The binder covered a mostly helical surface of a DUF5339 domain-containing protein from Gammaproteobacteria. There the target offered aromatic and aliphatic side chains alongside polar ones and a short loop.

Target sequence: MKPLLLSLLLLPAVAFANPTKMADDYCDTFKDISIKAYDTKEPAEKIAKDAVASLNAKKFDFAKLEATEAQFTEGTIEVVNSLRDAKAEIGSRAEFQEGLTQIVAACKIQLTSALEEQKK

Starting nanobody: QVQLVESGGGSVQPGESLRLSCQASGRTVSDLVMAWYRQAPGKQRELVARILFFDITKYGDSAWGRFTISRDNTRNTVYLQMTSLNVEDTAVYYCNGNAPPLLIPSERFTYWGRGTQVTVSS

In silico complex, binder last:
């Protein structure tokens, strides 16, 4: 009895990243960063710090992107500043929202697919 | 998988113009952060131009005011229009694409073309 149960317990699935969950967590964080950049005057460093805290609370693994928390922080600051510099060219709030919805949807599809391919 | 193929390189005289093209396959260029880099002999690869989400453009110091990056989603192509070329612009020019994550230059999600030679000589 114990050997059969131990056999089942000794073959735990190697923990694989859940590509869909990872993509959702990352791409939804990108959405929140973009909304804060467009809608608020929060300092870019604060937006980045809060985004990192959110991902860490979800136990997001930056190493799966071959990246570090620091690289993500720096990239986020760059995106916030770039988006604010281009705000007038993006157009109305509705145009921003439409574009962001499409970008986030593409982000989820592409990142899920890339993470699934990398596991092979 | 994404493939990027550059074209439009060649030999020109100083002051002339060239238009480089980067045709993508396997993914749409509107879904990538696209860029042009160049590498001259004996030098490090450097950013020439980048086009981000919302068509936000950024330029390296050497390209400022002379080069323009653009994107044509119907042809799935990114362009580099180069004007007022000089001998210092002689290099291999590389097309580059990054899948989302849009915020991180990660080699895992980065795609490179094989490059196209631009030669500027009198």
């Amino acid at each position: 009895m114990k050997p059969l149960l131990l056999s089942l317990l000794l073959l735990p699935a190697v923990a694989f990243a859940n590509p869909t969950k990872m993509a959702d967590d990352y791409c939804d964080t990108f959405k929140d960063i973009s909304i804060k950049a467009y809608d608020t005057k929060e300092p870019a460093e604060k937006i980045a710090k809060d985004a990192v805290a959110s991902l860490n609370a979800k136990k997001f693994d930056f190493a799966k992107l071959e990246a570090t928390e620091a690289q993500f922080t720096e990239g986020t600051i760059e995106v916030v500043n770039s988006l604010r510099d281009a705000k007038a060219e993006i157009g109305s709030r509705a145009e921003f929202q439409e574009g962001l919805t499409q970008i986030v949807a593409a982000c989820k599809i592409q990142l899920t697919s890339a993470l699934e391919e990398q596991k092979k | 998988q994404v493939q990027l193929v550059e074209s439009g390189g060649g030999s020109v005289q100083p002051g002339e113009s060239l238009r480089l093209s980067c045709q993508a396959s396997g993914r749409t260029v509107s879904d990538l952060v696209m860029a042009w880099y160049r590498q001259a002999p004996g030098k490090q690869r450097e950013l020439v131009a980048r086009i981000l989400f919302f068509d936000i453009t950024k330029y390296g110091d050497s390209a400022w005011g002379r080069f323009t990056i653009s994107r044509d989603n119907t042809r799935n192509t990114v362009y580099l229009q180069m004007t007022s070329l000089n001998v210092e612009d002689t290099a291999v020019y590389y097309c580059n694409g990054n899948a989302p994550p849009l915020l991180i230059p990660s080699e895992r999600f980065t795609y490179w073309g094989r490059g196209t030679q631009v030669t500027v000589s009198s």

The structures and binding outcomes described here were all computed predictions, and none was measured. Numbering runs sequentially along each chain and follows no antibody scheme.

At the start, the binder's CDR2 laid F53 against target F30, V79 and I103, and F54 against target I90, F96, G99, L100 and I103. In CDR3, binder F109 met target L65, L111, A114 and L115, while R27 in CDR1 touched target Q110. Each design was made from the best one so far, called the parent.

## Design 1: I56L

I56L ranked worse than the starting nanobody and was dropped. In CDR2, isoleucine had rested on target S82 and A86, whereas leucine met S82 and L83. Binder K58 lost its hydrogen bond to target S82, although the binder's P101 backbone gained one to target Y26. Since isoleucine and leucine are both hydrophobic, shape probably mattered.

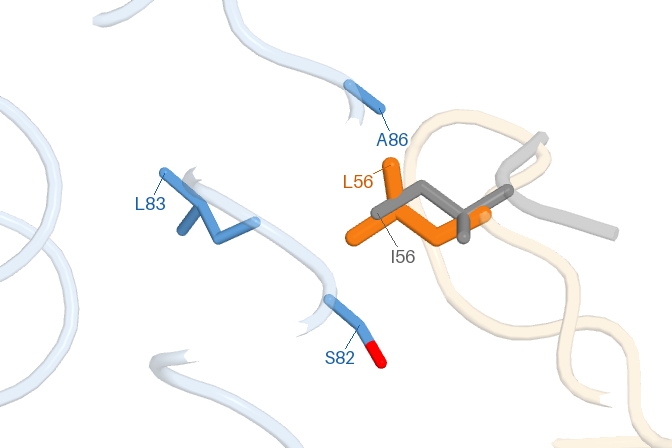
I56L near target S82, L83 and A86, with the old side chain in gray, the new one in orange and target residues in blue. Dashes in these pictures mark polar contacts in a single prediction; the description keeps to bonds found in a majority of the models.

## Design 2: A99L

A99L was favored by the calculation and became the parent. The CDR3 alanine had only grazed target Q110, while leucine reached far enough to lie against it. Binder R27 also gained hydrogen bonds to that glutamine and a salt bridge to target E117. These gains apparently outweighed losing binder K58's hydrogen bond to target S82 and binder F109's contact with target L111.

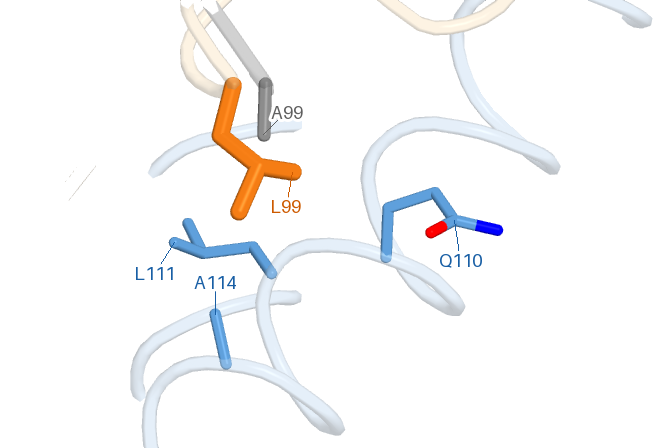
A99L beside target Q110, L111 and A114.

## Design 3: L103G

L103G left predicted affinity about unchanged, so the parent stayed. Removing this CDR3 side chain traded contact with target E78 for a faint brush with G75 and V79. Neighboring binder residues lost some packing while binder R108 and F109 gained some, perhaps in compensation.

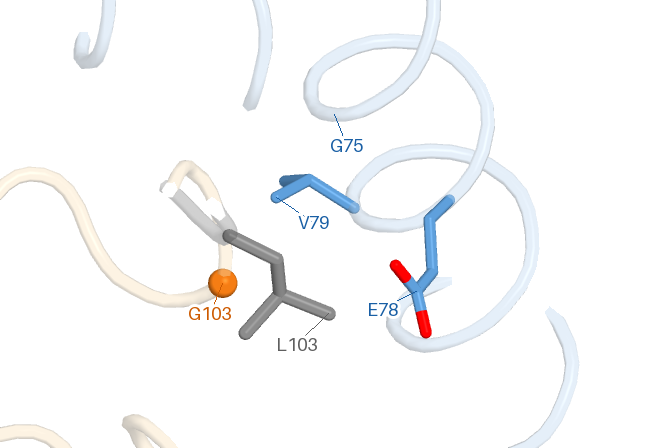
L103G with target G75, E78 and V79.

## Design 4: L99M

L99M ranked about level with the parent and was not kept. Methionine lay against target Q110 as leucine had, and binder R27 exchanged a hydrogen bond to that residue's backbone for one to target S113. Either of these larger hydrophobic side chains seemed adequate.

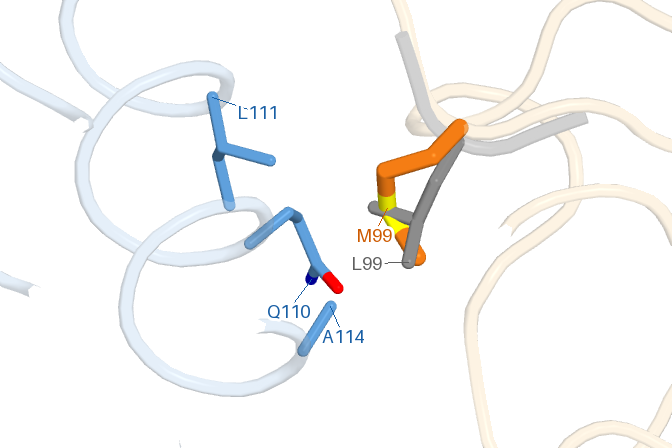
L99M near target Q110, L111 and A114.

## Design 5: L52R

L52R underperformed in silico and was discarded. The CDR2 leucine had made no consistent target contact, whereas arginine formed a salt bridge with target E78 and touched V79. However, binder R27 lost its salt bridge to target E117, and binder I56 and L103 lost contact with target A86 and E78, respectively. The new charge pair may not have repaid that disturbance.

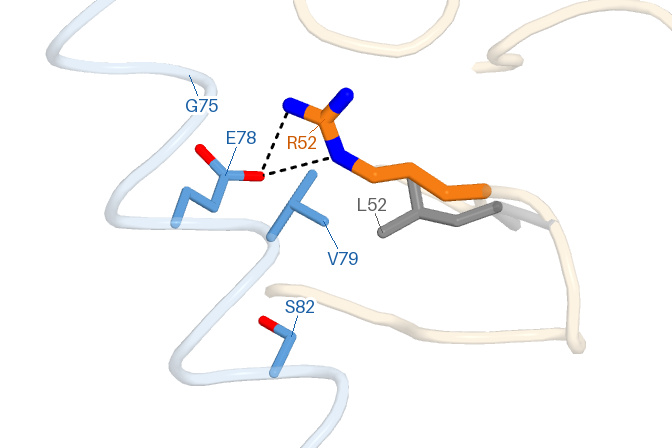
L52R among target G75, E78, V79 and S82.

## Design 6: L52Y+P100N+P101A

With L52Y+P100N+P101A, predicted affinity was far lower, and the parent stood. Tyrosine added a hydrogen bond to target E78 and packing against V79 and S82. In CDR3, asparagine preserved proline's contact with target Y26, but alanine at 101 held only target F30, giving up Y26 and C107. Binder R27 again lost its salt bridge. Removing two prolines may have loosened the loop, though no single mutation could be blamed.

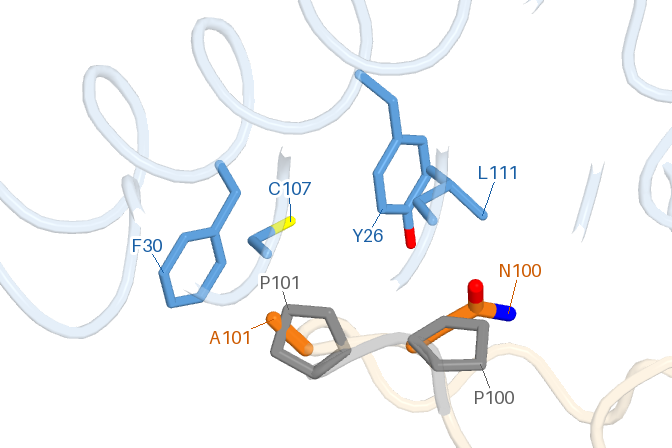
P100N+P101A with target Y26, F30, C107 and L111.

## Design 7: P105R

P105R made little difference to the ranking and was not adopted. The CDR3 proline had leaned on target Q71, and arginine instead paired with target E78. As at binder position 52, a salt bridge to this glutamate brought no net predicted gain.

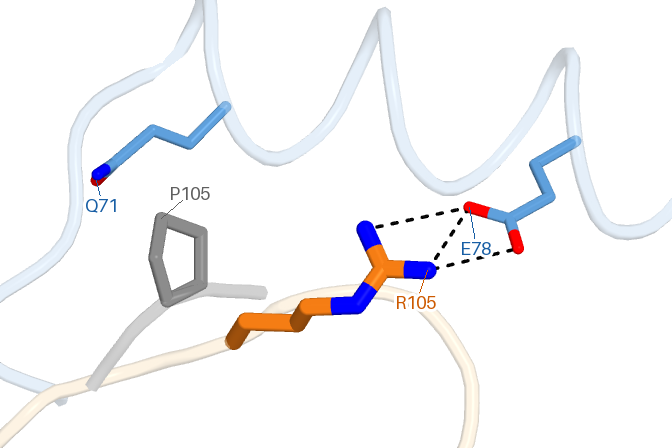
P105R beside target Q71 and E78.

## Design 8: L102I

By the model, L102I was about as likely to bind as the parent, which was retained. Isoleucine kept this CDR3 position against the target's aromatic Y26, F30 and F72 but no longer reached V79. That contact appeared dispensable.

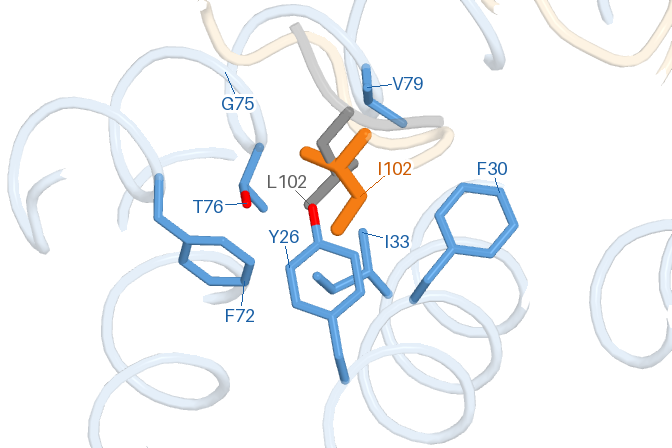
L102I among target residues including Y26, F30, F72 and V79.

## Design 9: P101L+L103G+P105S

P101L+L103G+P105S was disfavored by the calculation and set aside. Leucine at 101 kept target Y26 but exchanged F30 and C107 for L111. Glycine gave up target E78, serine lost target Q71, and binder P100 came away from target Y26. Because L103G alone had been neutral, the cost probably arose from the other mutations or from the combination.

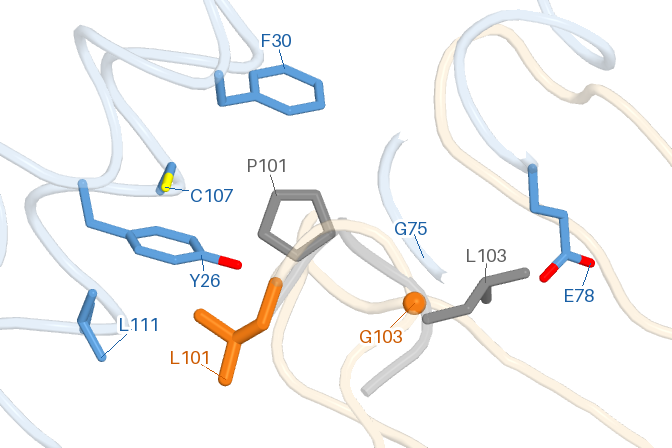
P101L+L103G with target Y26, F30, G75, E78, C107 and L111.

## Design 10: L102N

L102N performed much like the parent in silico and was not carried forward. Leucine's packing against target Y26, F30, F72 and V79 shrank to a glancing contact with Y26, while binder F54 picked up target L83. The contacts did not explain why so much packing could be spared.

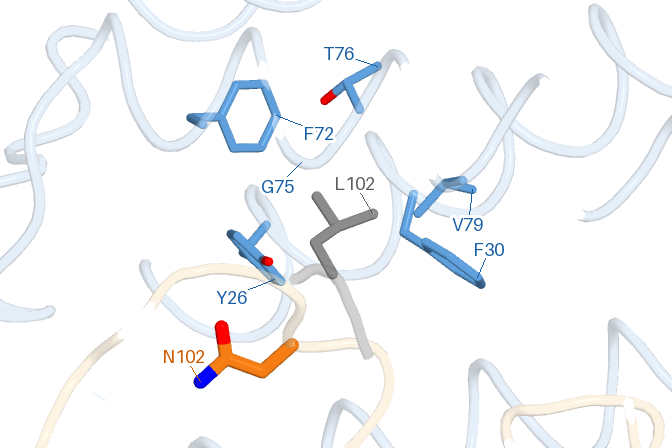
L102N near target residues including Y26, F30, F72 and V79.

## Design 11: R27Y

R27Y was neither favored nor disfavored, so arginine stayed. Tyrosine only skimmed target Q110, giving up the hydrogen bonds there and the salt bridge to target E117. New packing by binder D31, L32 and F54 may have compensated, or the arginine's polar contacts may have been worth less than they appeared.

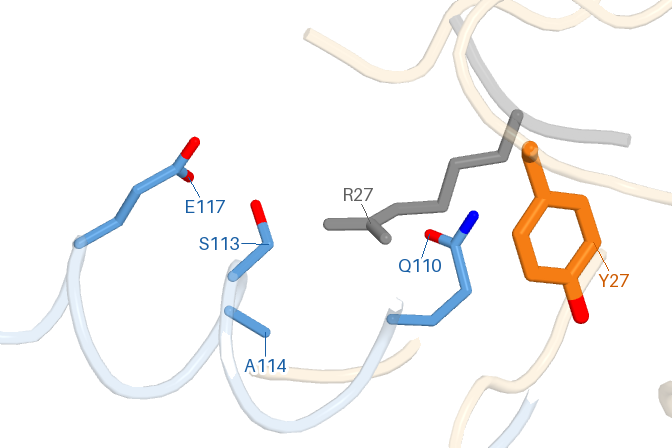
R27Y with target Q110, S113, A114 and E117.

## Design 12: P100D

P100D outperformed the parent in silico and was carried forward with A99L. Aspartate kept proline's packing against target Y26 and added a hydrogen bond to it, a plausible benefit because a carboxylate pairs well with a tyrosine hydroxyl. Binder L103 also gained contact with target V79, while binder R27 lost its bond to the target Q110 backbone.

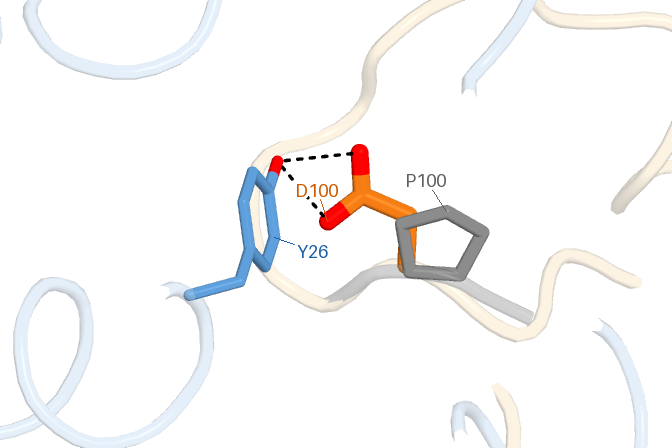
P100D beside target Y26.

## Design 13: P105G

P105G ranked about the same as the new parent and was left out. Glycine lost the contact with target Q71. Nearby, the binder's backbone lost a hydrogen bond from R108 to target E66 and gained one from T110 to target K119. Proline seemed unnecessary at this position.

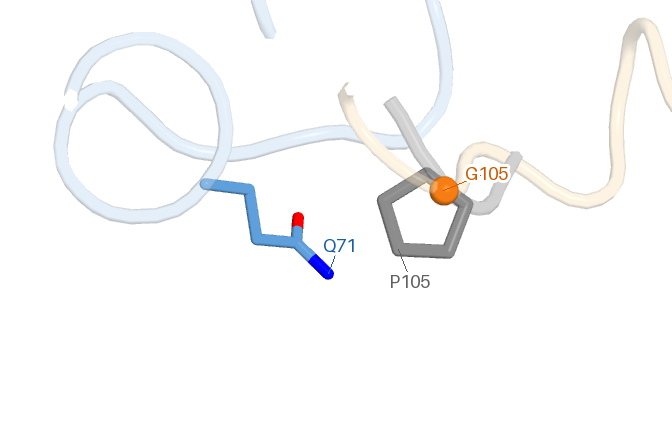
P105G near target Q71.

## Design 14: I56R

I56R was far less likely to bind, by the model, and was rejected. Isoleucine had touched target S82, L83 and A86, whereas arginine lost L83 and found no salt bridge. Binder R108 also lost its backbone hydrogen bond to target E66. A long, charged side chain probably fitted this uncharged patch poorly, consistent with the shape preference suggested by I56L.

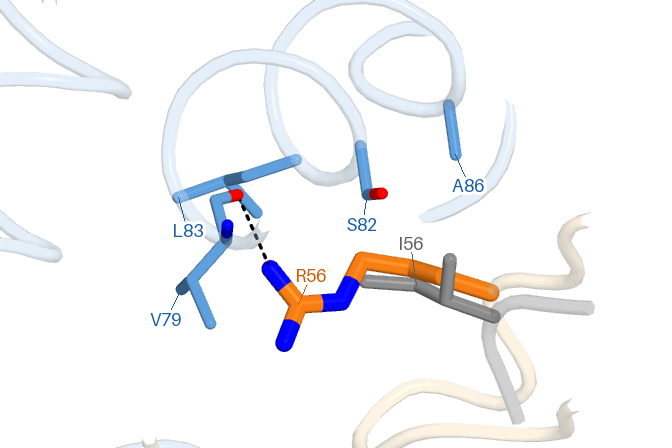
I56R with target V79, S82, L83 and A86.

## Design 15: D100L+P105S+R108S

With D100L+P105S+R108S, predicted affinity was higher, and all three mutations were kept. Leucine gave up aspartate's hydrogen bond but lay against both target Y26 and L111, while the backbone of binder L102 now bonded to that tyrosine. Binder S105 replaced packing against target Q71 with a backbone hydrogen bond. Binder S108 bonded to the target L65 backbone in place of arginine's contacts with target E66 and K119. Broader hydrophobic packing and rearranged hydrogen bonds may both have helped, but no mutation's share was isolated.

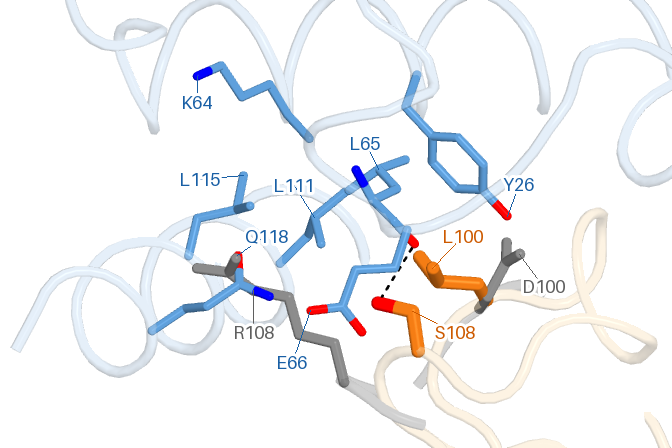
D100L+R108S among target residues including Y26, L65, E66 and L111.

## What the predictions favored

The best design overall carried A99L+P100L+P105S+R108S relative to the start. It ranked far better than the starting nanobody, and its interface was predicted with confidence.

Final nanobody: QVQLVESGGGSVQPGESLRLSCQASGRTVSDLVMAWYRQAPGKQRELVARILFFDITKYGDSAWGRFTISRDNTRNTVYLQMTSLNVEDTAVYYCNGNLLPLLISSESFTYWGRGTQVTVSS

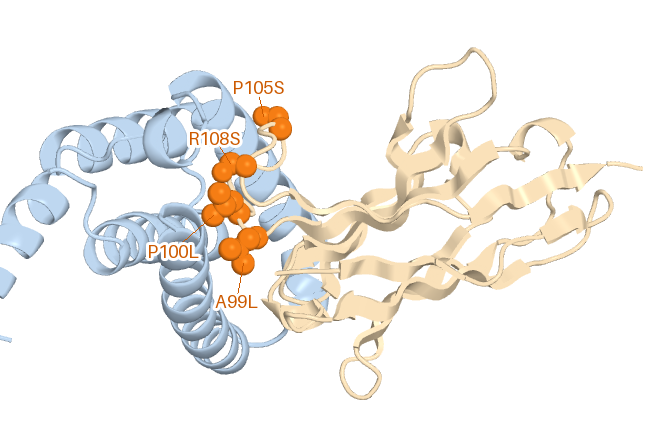
The final complex, with the target in pale blue, the binder in pale orange and side chains that differ from the start as orange spheres.

The predictions favored broad hydrophobic coverage of the target's helices. Binder F53 and F54 covered the region around target I103, and binder F109 lay against target L111, A114 and L115. None of these aromatics was mutated, so their importance was inferred from contacts alone. Binder position 56 ranked best with isoleucine. Position 99 preferred leucine or methionine to alanine against target Q110, and position 100 ranked well facing target Y26 with aspartate or, alongside serines at 105 and 108, with leucine.

Binder positions 27, 102, 103 and 105 tolerated the single substitutions tried, even when contacts disappeared. Binder P101, against target F30, looked worth keeping, although both designs that replaced it carried other mutations too. The calculations argued against leucine and especially arginine at binder position 56, and against arginine at 52. Contacting target E78 with a new side chain never improved the ranking, so the predictions favored preserving the CDR2 fit while extending CDR3 packing around target Y26, Q110 and L111.